Q: How does a binder hold a surface where exposed hydrophobic side chains lie among amides and charges?

A: It has to cover the oily parts without leaving polar groups buried and unpaired. That is the problem at this largely helical site on a bacterial hemerythrin-like metal-binding domain-containing protein, approached here with an 88-residue minibinder. Every structure and binding outcome that follows is computed, not measured.

Q: These are the sequences.

Target: MAIEWRTSYEIGVKQIDMQHKALFDKINDLLEACNSNKGKEEVINTINFLGDYVVTHFADEEKLQRESGYPEYAGHKAAHDKFVKDYESLKTRFEQEGISLNFVFTVNKVIVDWLIKHIGNADKAFGDFLKAKG

Starting binder: NRLARRLKKVKKKFMKGDKLEDAVIFYSLLIQILHFLAEERGKKEIVEKEGEKIKKEFEDIVAKDDKKALKKLKKSVKKADKFIAKVL

Predicted complex (target, then binder):
């Protein structure tokens, strides 16, 4: 297990916090699949599972933002849309190039670093908005 | 700090075993610890100034994919460990 869920990542919205925790598990599955000698098919399956979960998670978060009247919704959705495009590019690169050390470091850069910063900054700001509203 | 203890364990494993997957694990933990230092310990400025350079050093080494990558990664792991110990 490469990365750890920490309670300091919680934003205070139970559904979203559970989904963020599950994202960490799926990211660890991807990193383990890349680091093991399990083959290209397993890595593709893990990339697909994580990607599907991310899209569902973003849709759930965006719906809550719209329903709550979150003023920064448009910028937050734009960040989600950009990540989805970057993720699809990462998937395409894997399909063309396969596993390499550089690819696995790129996974960490594109996914791990982005997700932790997004949760800690953008998602936290949304959680703070909901607390102030209630 | 649990992340710091894990970072040291992975450093020791990488330095002894020379497995590149241990460098990947170290890099993942480094990302988490740098975020922790920046956002939870008030060290944002030094993380942005020095920590991000160390992180980029790992990325540059693996992007070149030359014969000396393992030796260079060992140097970067030592540098990162020393930086974390200083700031933590």
């Amino acid at each position: 297990m490469a990365i750890e869920w920490r309670t300091s990542y919680e934003i205070g919205v139970k559904q979203i916090d559970m989904q963020h925790k599950a994202l960490f598990d799926k990211i660890n599955d991807l990193l383990e699949a890349c680091n093991s000698n399990k083959g290209k098919e397993e890595v593709i399956n893990t990339i697909n599972f994580l990607g599907d979960y991310v899209v569902t998670h973003f849709a759930d978060e965006e719906k809550l933002q719209r329903e709550s009247g979150y003023p920064e919704y448009a910028g937050h959705k734009a960040a989600h849309d950009k990540f989805v495009k970057d993720y699809e590019s990462l998937k395409t690169r894997f399909e063309q190039e396969g596993i390499s050390l550089n690819f696995v470091f790129t996974v960490n850069k594109v996914i791990v670093d982005w997700l932790i910063k997004h949760i800690g900054n953008a998602d936290k700001a949304f959680g703070d908005f909901l607390k102030a509203k209630g | 700090n649990r992340l710091a203890r894990r970072l040291k364990k992975v450093k020791k494993k990488f330095m002894k075993g020379d497995k590149l997957e241990d460098a990947v694990i170290f890099y993942s933990l480094l990302i988490q610890i740098l975020h922790f230092l920046a956002e939870e310990r008030g060290k944002k400025e030094i993380v942005e100034k020095e920590g991000e350079k160390i992180k980029k050093e790992f990325e540059d080494i693996v992007a070149k994919d030359d014969k000396k990558a393992l030796k260079k990664l060992k140097k970067s792991v030592k540098k990162a460990d020393k930086f974390i110990a200083k700031v933590l």

How do they meet?

A: Binder helix 1 lies against the target's N-terminal loop. Helix 2 runs from target L101 past F105 and N108 to I116, while helix 3 meets F105 and nearby charges. Each round mutates the working design, the best so far.

Q: The first round is H35L, in helix 2. Would the variant be expected to lose grip on the target?

A: Yes, its predicted grip loosens greatly, so H35 stays. Leucine touches target I116 and K117 just as histidine does, but binder I31 loses target V112, and binder E40 loses its salt bridge to target R6. Histidine's shape or polarity may suit this partly charged spot better.

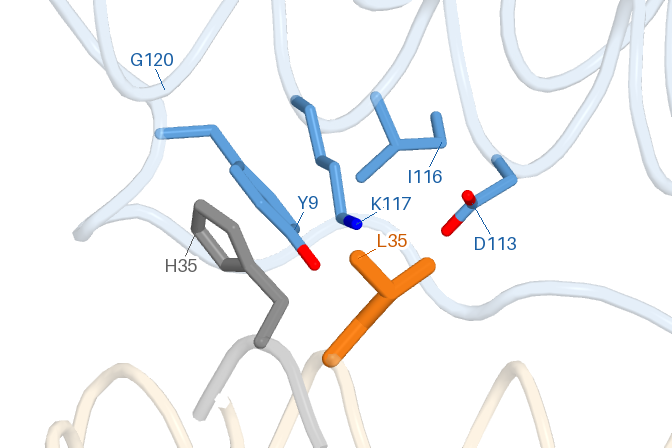
H35L near target D113, I116 and K117, with the old side chain gray, the new one orange and target residues blue. Each close-up shows one of several predicted models, with close polar atoms joined by dashes; only those that persist from model to model count as bonds in the text.

Q: Is predicted binding worse or better with I31V/Q32N?

A: Far worse, with no reliable placement of the binder, and the pair is dropped. In helix 2, I31 ordinarily rests on target N108, V112 and D113. Q32 touches target I3 and I116 and hydrogen-bonds to Y9 and the E4 backbone. Each mutation removes a carbon, so lost reach is plausible, though either could be responsible.

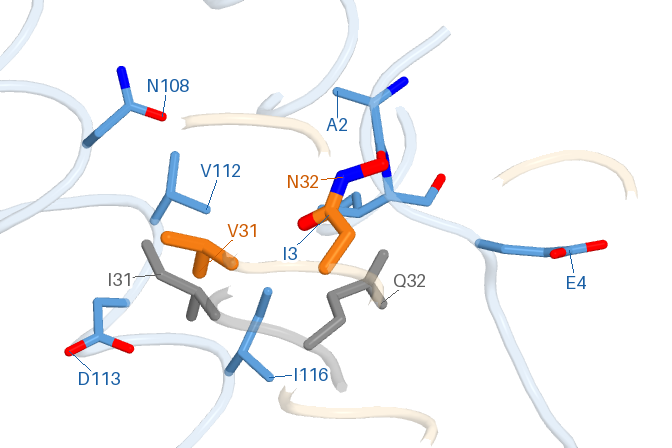
I31V/Q32N near target I3, E4, N108, V112 and I116.

Q: Is L29F/E52M predicted to bind more strongly than the working design?

A: No, more weakly, so neither is kept. In helix 2, F29 settles against target A2, which leucine only grazes. In helix 3, M52 removes a negative charge near target D113 but finds no steady partner. Despite some gains elsewhere, binder E21, I31 and F58 lose target N35, N108 and F105, respectively, suggesting a shifted fit.

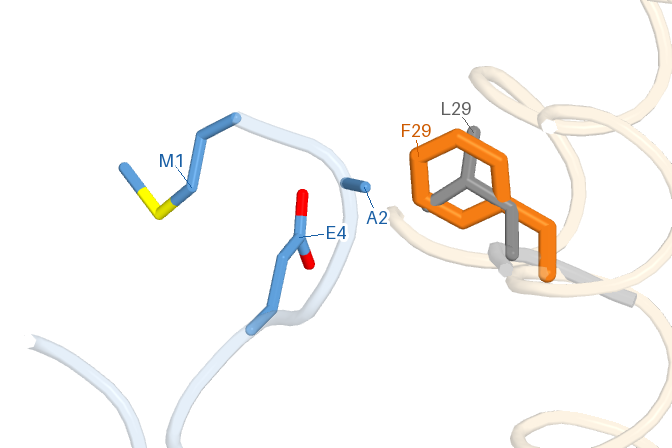
L29F beside target M1, A2 and E4.

Q: Would E59F, in helix 3, loosen the modelled grip?

A: No, it tightens, and F59 joins the working design. Glutamate's salt bridge to target K109 gives way to a ring lying against F105, T106 and K109. Lysine has a long hydrocarbon stem, and covering it along with the aromatic F105 may be worth more than an exposed charge pair. Binder E52 also gains a salt bridge to target K117.

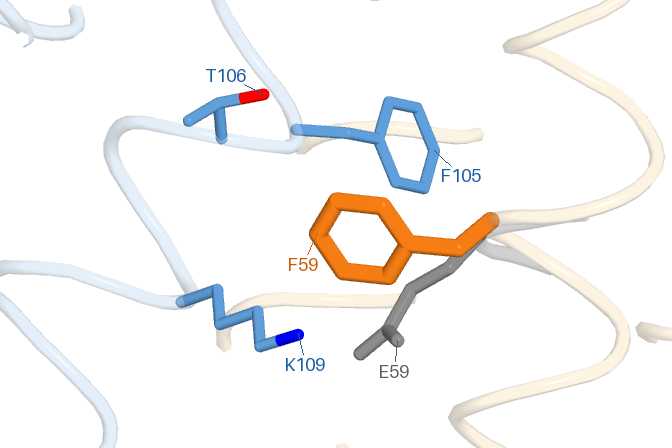
E59F beside target F105, T106 and K109.

Q: Does F59A make computed binding worse or better?

A: Much worse, so F59 remains. Alanine keeps no steady contact where the ring covers target F105, T106 and K109, and binder E52's new salt bridge disappears. The previous gain therefore seems to come from adding the ring, rather than simply removing glutamate.

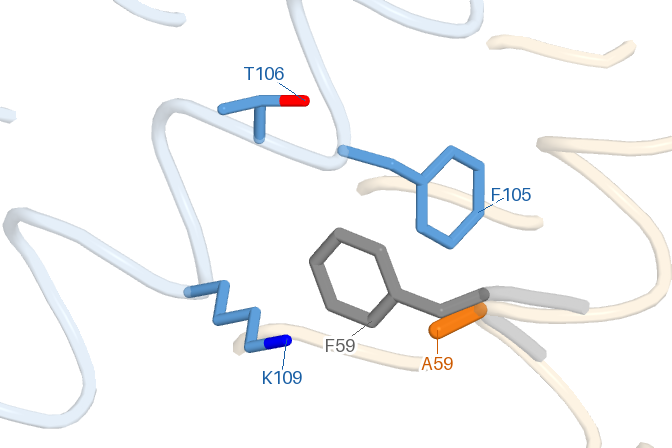
F59A beside target F105, T106 and K109.

Q: Is I31V/E52G expected to be a stronger binder than the working design?

A: No, far weaker, and it is discarded. The prediction settles on no dependable complex. Valine shortens the side chain facing target N108, V112 and D113. Glycine removes the salt bridge to target K117, along with the repulsion from D113, and may destabilize helix 3. I31V is again implicated, but not isolated.

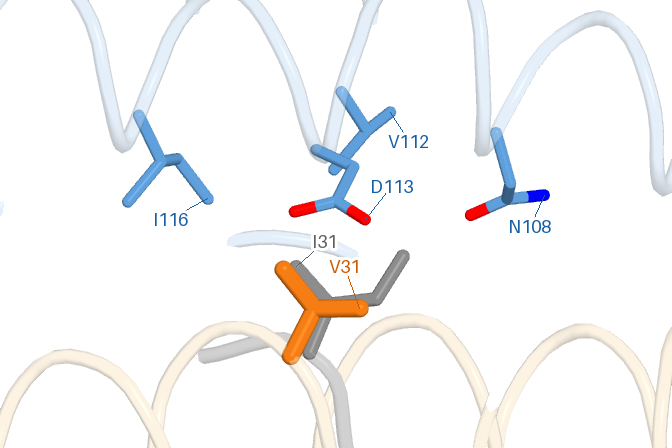
I31V near target N108, V112, D113 and I116.

Q: With A23Y, in helix 2, would the binder be predicted to lose grip?

A: Yes, substantially, so A23 stays. Tyrosine reaches target F105, which alanine scarcely meets, but binder F59 loses target T106. Perhaps so large a ring crowds the packing around F105. An added contact need not mean a better fit.

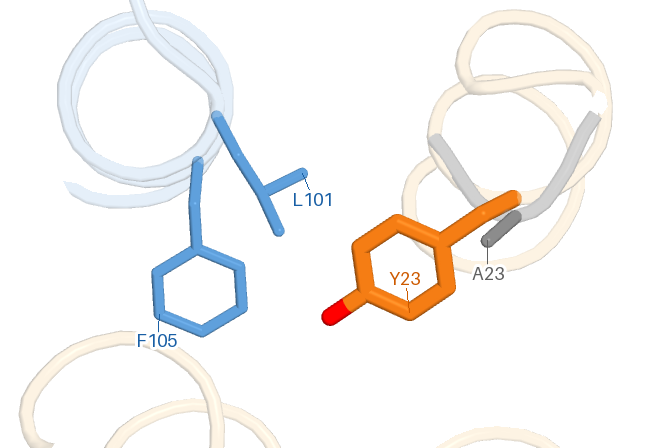
A23Y beside target L101 and F105.

Q: Is modelled binding worse or better with E21S/V62L?

A: Far worse, with the binder's position left uncertain, and both are dropped. E21, in helix 2, normally lies against target N35, and V62, in helix 3, fits against target L101, N102 and F105. Serine may be too short or leucine too bulky, but the pair cannot tell us which.

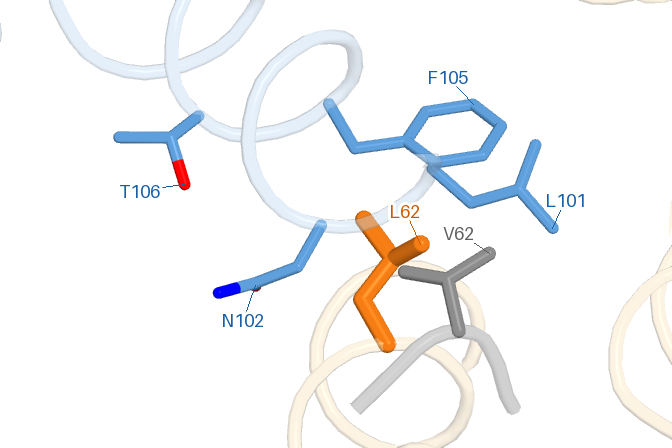
V62L near target L101, N102, F105 and T106.

Q: Does I31A give a stronger predicted binder than the working design?

A: No, a much weaker one, again without a trustworthy binding arrangement. I31 is retained. This mutation comes alone, so position 31 itself matters. Isoleucine's bulk against target N108, V112 and D113 probably helps seat helix 2, which also fits both valine variants.

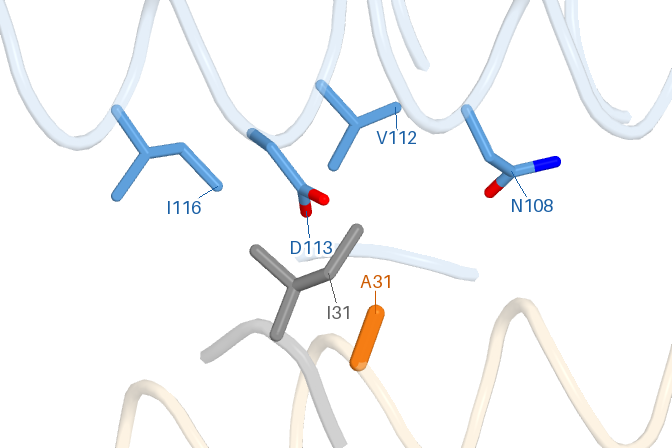
I31A near target N108, V112, D113 and I116.

Q: Would A23I/F36E, both in helix 2, be expected to loosen the grip?

A: No, the predicted grip tightens, and both are carried forward. I23 reaches target F105, with less bulk than tyrosine. Whereas F36 only brushes target R6, E36 forms a salt bridge with it and hydrogen-bonds to target Y9. Binder E40 gives up its bonds to target R6 and S8, and F59 loses target T106. Either mutation could account for the net gain.

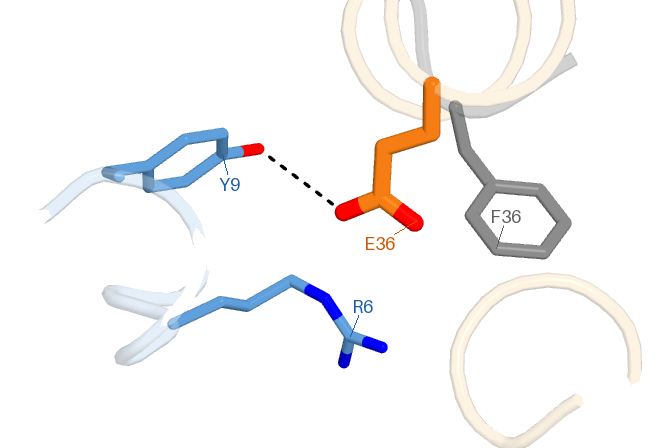
F36E beside target R6 and Y9.

Q: Is predicted binding worse or better with S28T?

A: Neither; it is about the same, and S28 stays. Both hydroxyls hydrogen-bond from helix 2 to target N108, so the extra methyl seems tolerated. Binder R2 loses its salt bridge to target E4 without an evident net cost.

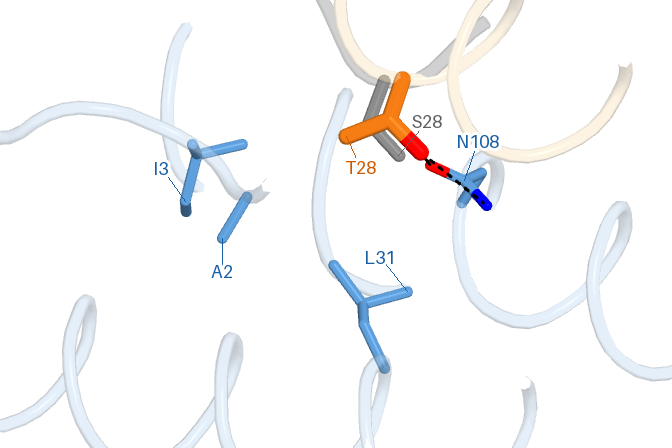
S28T near target A2, I3, L31 and N108.

Q: Is L20F/V24S computed to bind more strongly than the working design?

A: Yes, and both helix 2 mutations are adopted. L20 touches only target L101, while F20 spreads across N35, I99, S100, L101 and V104. S24 trades valine's packing on target N35 and V104 for a hydrogen bond to N35. Binder F59 also regains target T106. Broad cover beside a small polar partner plausibly suits this mixed surface, though the credit cannot be divided.

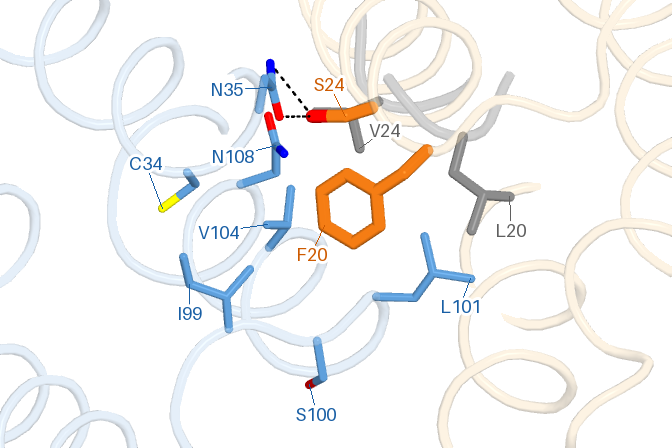
L20F/V24S near target N35, I99, S100, L101 and V104.

Q: Would F58M/A69M cost the binder any modelled grip?

A: No, the grip tightens, and both enter the working design. M58, in helix 3, meets target F105 as phenylalanine does, and M69, in helix 4, remains as marginal to target L101 as alanine. Binder I23 gains target L101, while binder L70 loses it and F20 loses target I99. These contacts do not clearly explain the improvement.

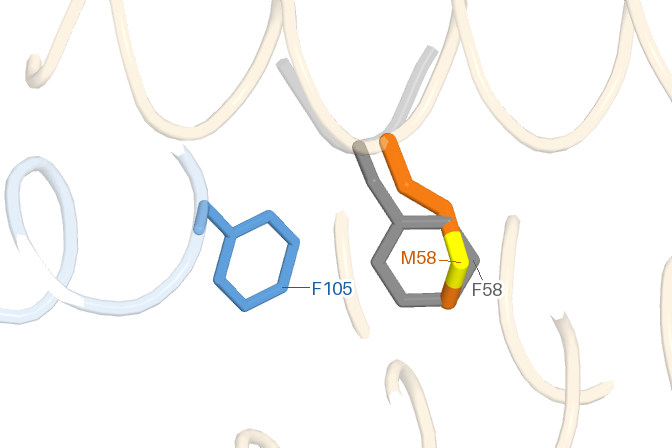
F58M beside target F105.

Q: Does expected binding get worse or better with L3E/I23V?

A: Neither, as it hardly changes, and the pair is not kept. In helix 1, L3 rests on target E4 and R6, whereas E3 forms a salt bridge with that arginine but sits near the like-charged E4. V23 keeps target L101 and loses F105. Binder F20 sheds contacts while I31 and E36 gain some, so the effects may cancel.

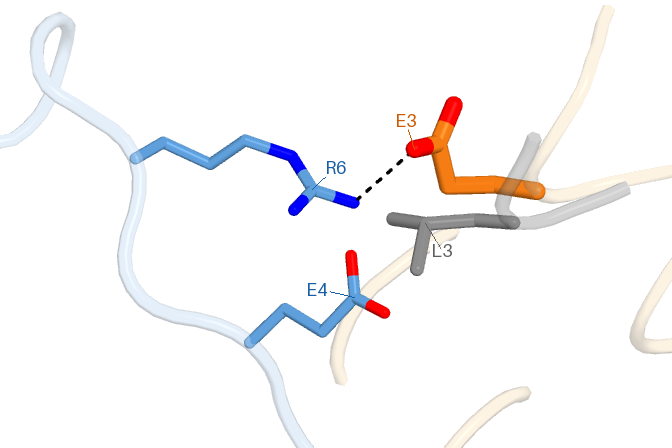
L3E beside target E4 and R6.

Q: Is F20R/L73F a stronger binder than the working design in the predictions?

A: No, weaker, and it is set aside. R20 keeps target L101 but gives up N35, S100 and V104, and its charge seems ill suited to this uncharged patch. In helix 4, F73 reaches target F105, where leucine merely skims L101. Binder H35 also loses target K117 and a hydrogen bond it has by now formed with D113. Neither mutation is isolated.

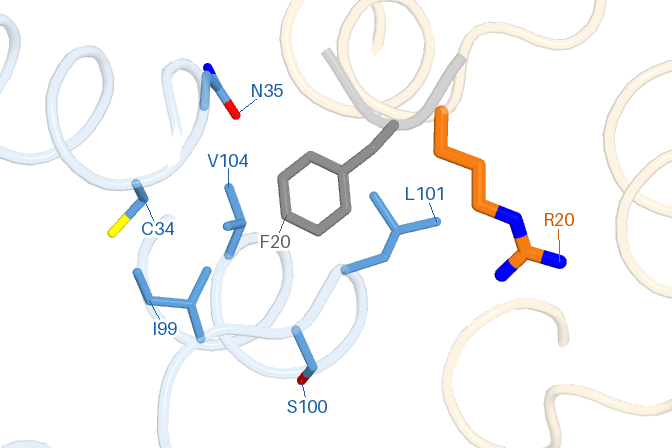
F20R near target N35, S100, L101 and V104.

Q: Would F20M/S24D be predicted to lose grip?

A: Yes, by a wide margin, so F20 and S24 stay. Of the ring's partners, M20 retains only target L101. D24 still hydrogen-bonds to target N35, but also presses against the hydrophobic V104, where a charge may be costly. Binder Q32 loses target I3 too. Lost cover, a poorly placed charge or both could be responsible.

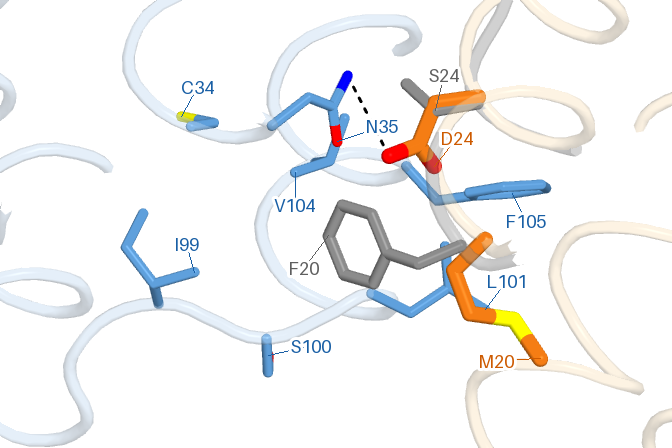
F20M/S24D near target N35, S100, L101 and V104.

Q: Which design is best overall?

A: The one carrying L20F/A23I/V24S/F36E/F58M/E59F/A69M. Its predicted binding is far better than the start's, and its interface is modelled with confidence.

Final binder: NRLARRLKKVKKKFMKGDKFEDISIFYSLLIQILHELAEERGKKEIVEKEGEKIKKEMFDIVAKDDKKMLKKLKKSVKKADKFIAKVL

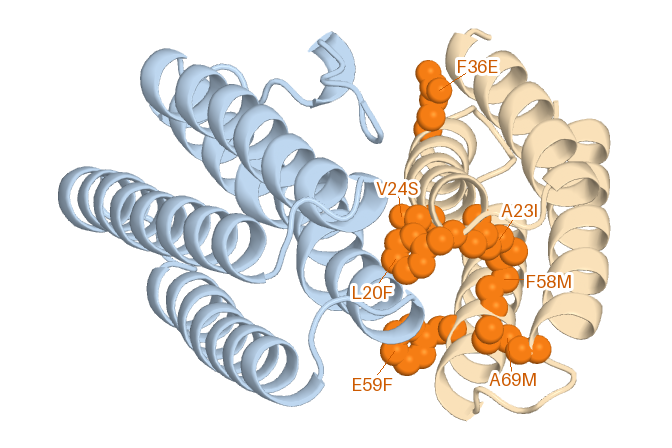
The whole final complex, with the target pale blue, the binder pale orange and side chains that differ from the start as orange spheres.

Q: What does this target want from a binder?

A: The predictions favor well-fitted hydrophobic cover over target L101, V104 and F105. On the binder, that means aromatic rings at 20 and 59, a medium aliphatic side chain at 23, and M58 and V62 alongside. Further along, they favor isoleucine at 31 and histidine at 35. The evidence is most direct for 31, 35 and 59, each tested alone.

The favored polar partners on the binder are serine at 24 for target N35, serine or threonine at 28 for N108, glutamine at 32 for Y9 and the E4 backbone, and glutamate at 36 for target R6.

The predictions argue against shrinking binder residues 31 or 59, or placing tyrosine at 23 or leucine at 35. More tentatively, since these come in pairs, they disfavor giving up the ring at 20, adding a charge at 24, shortening 32 or enlarging 62.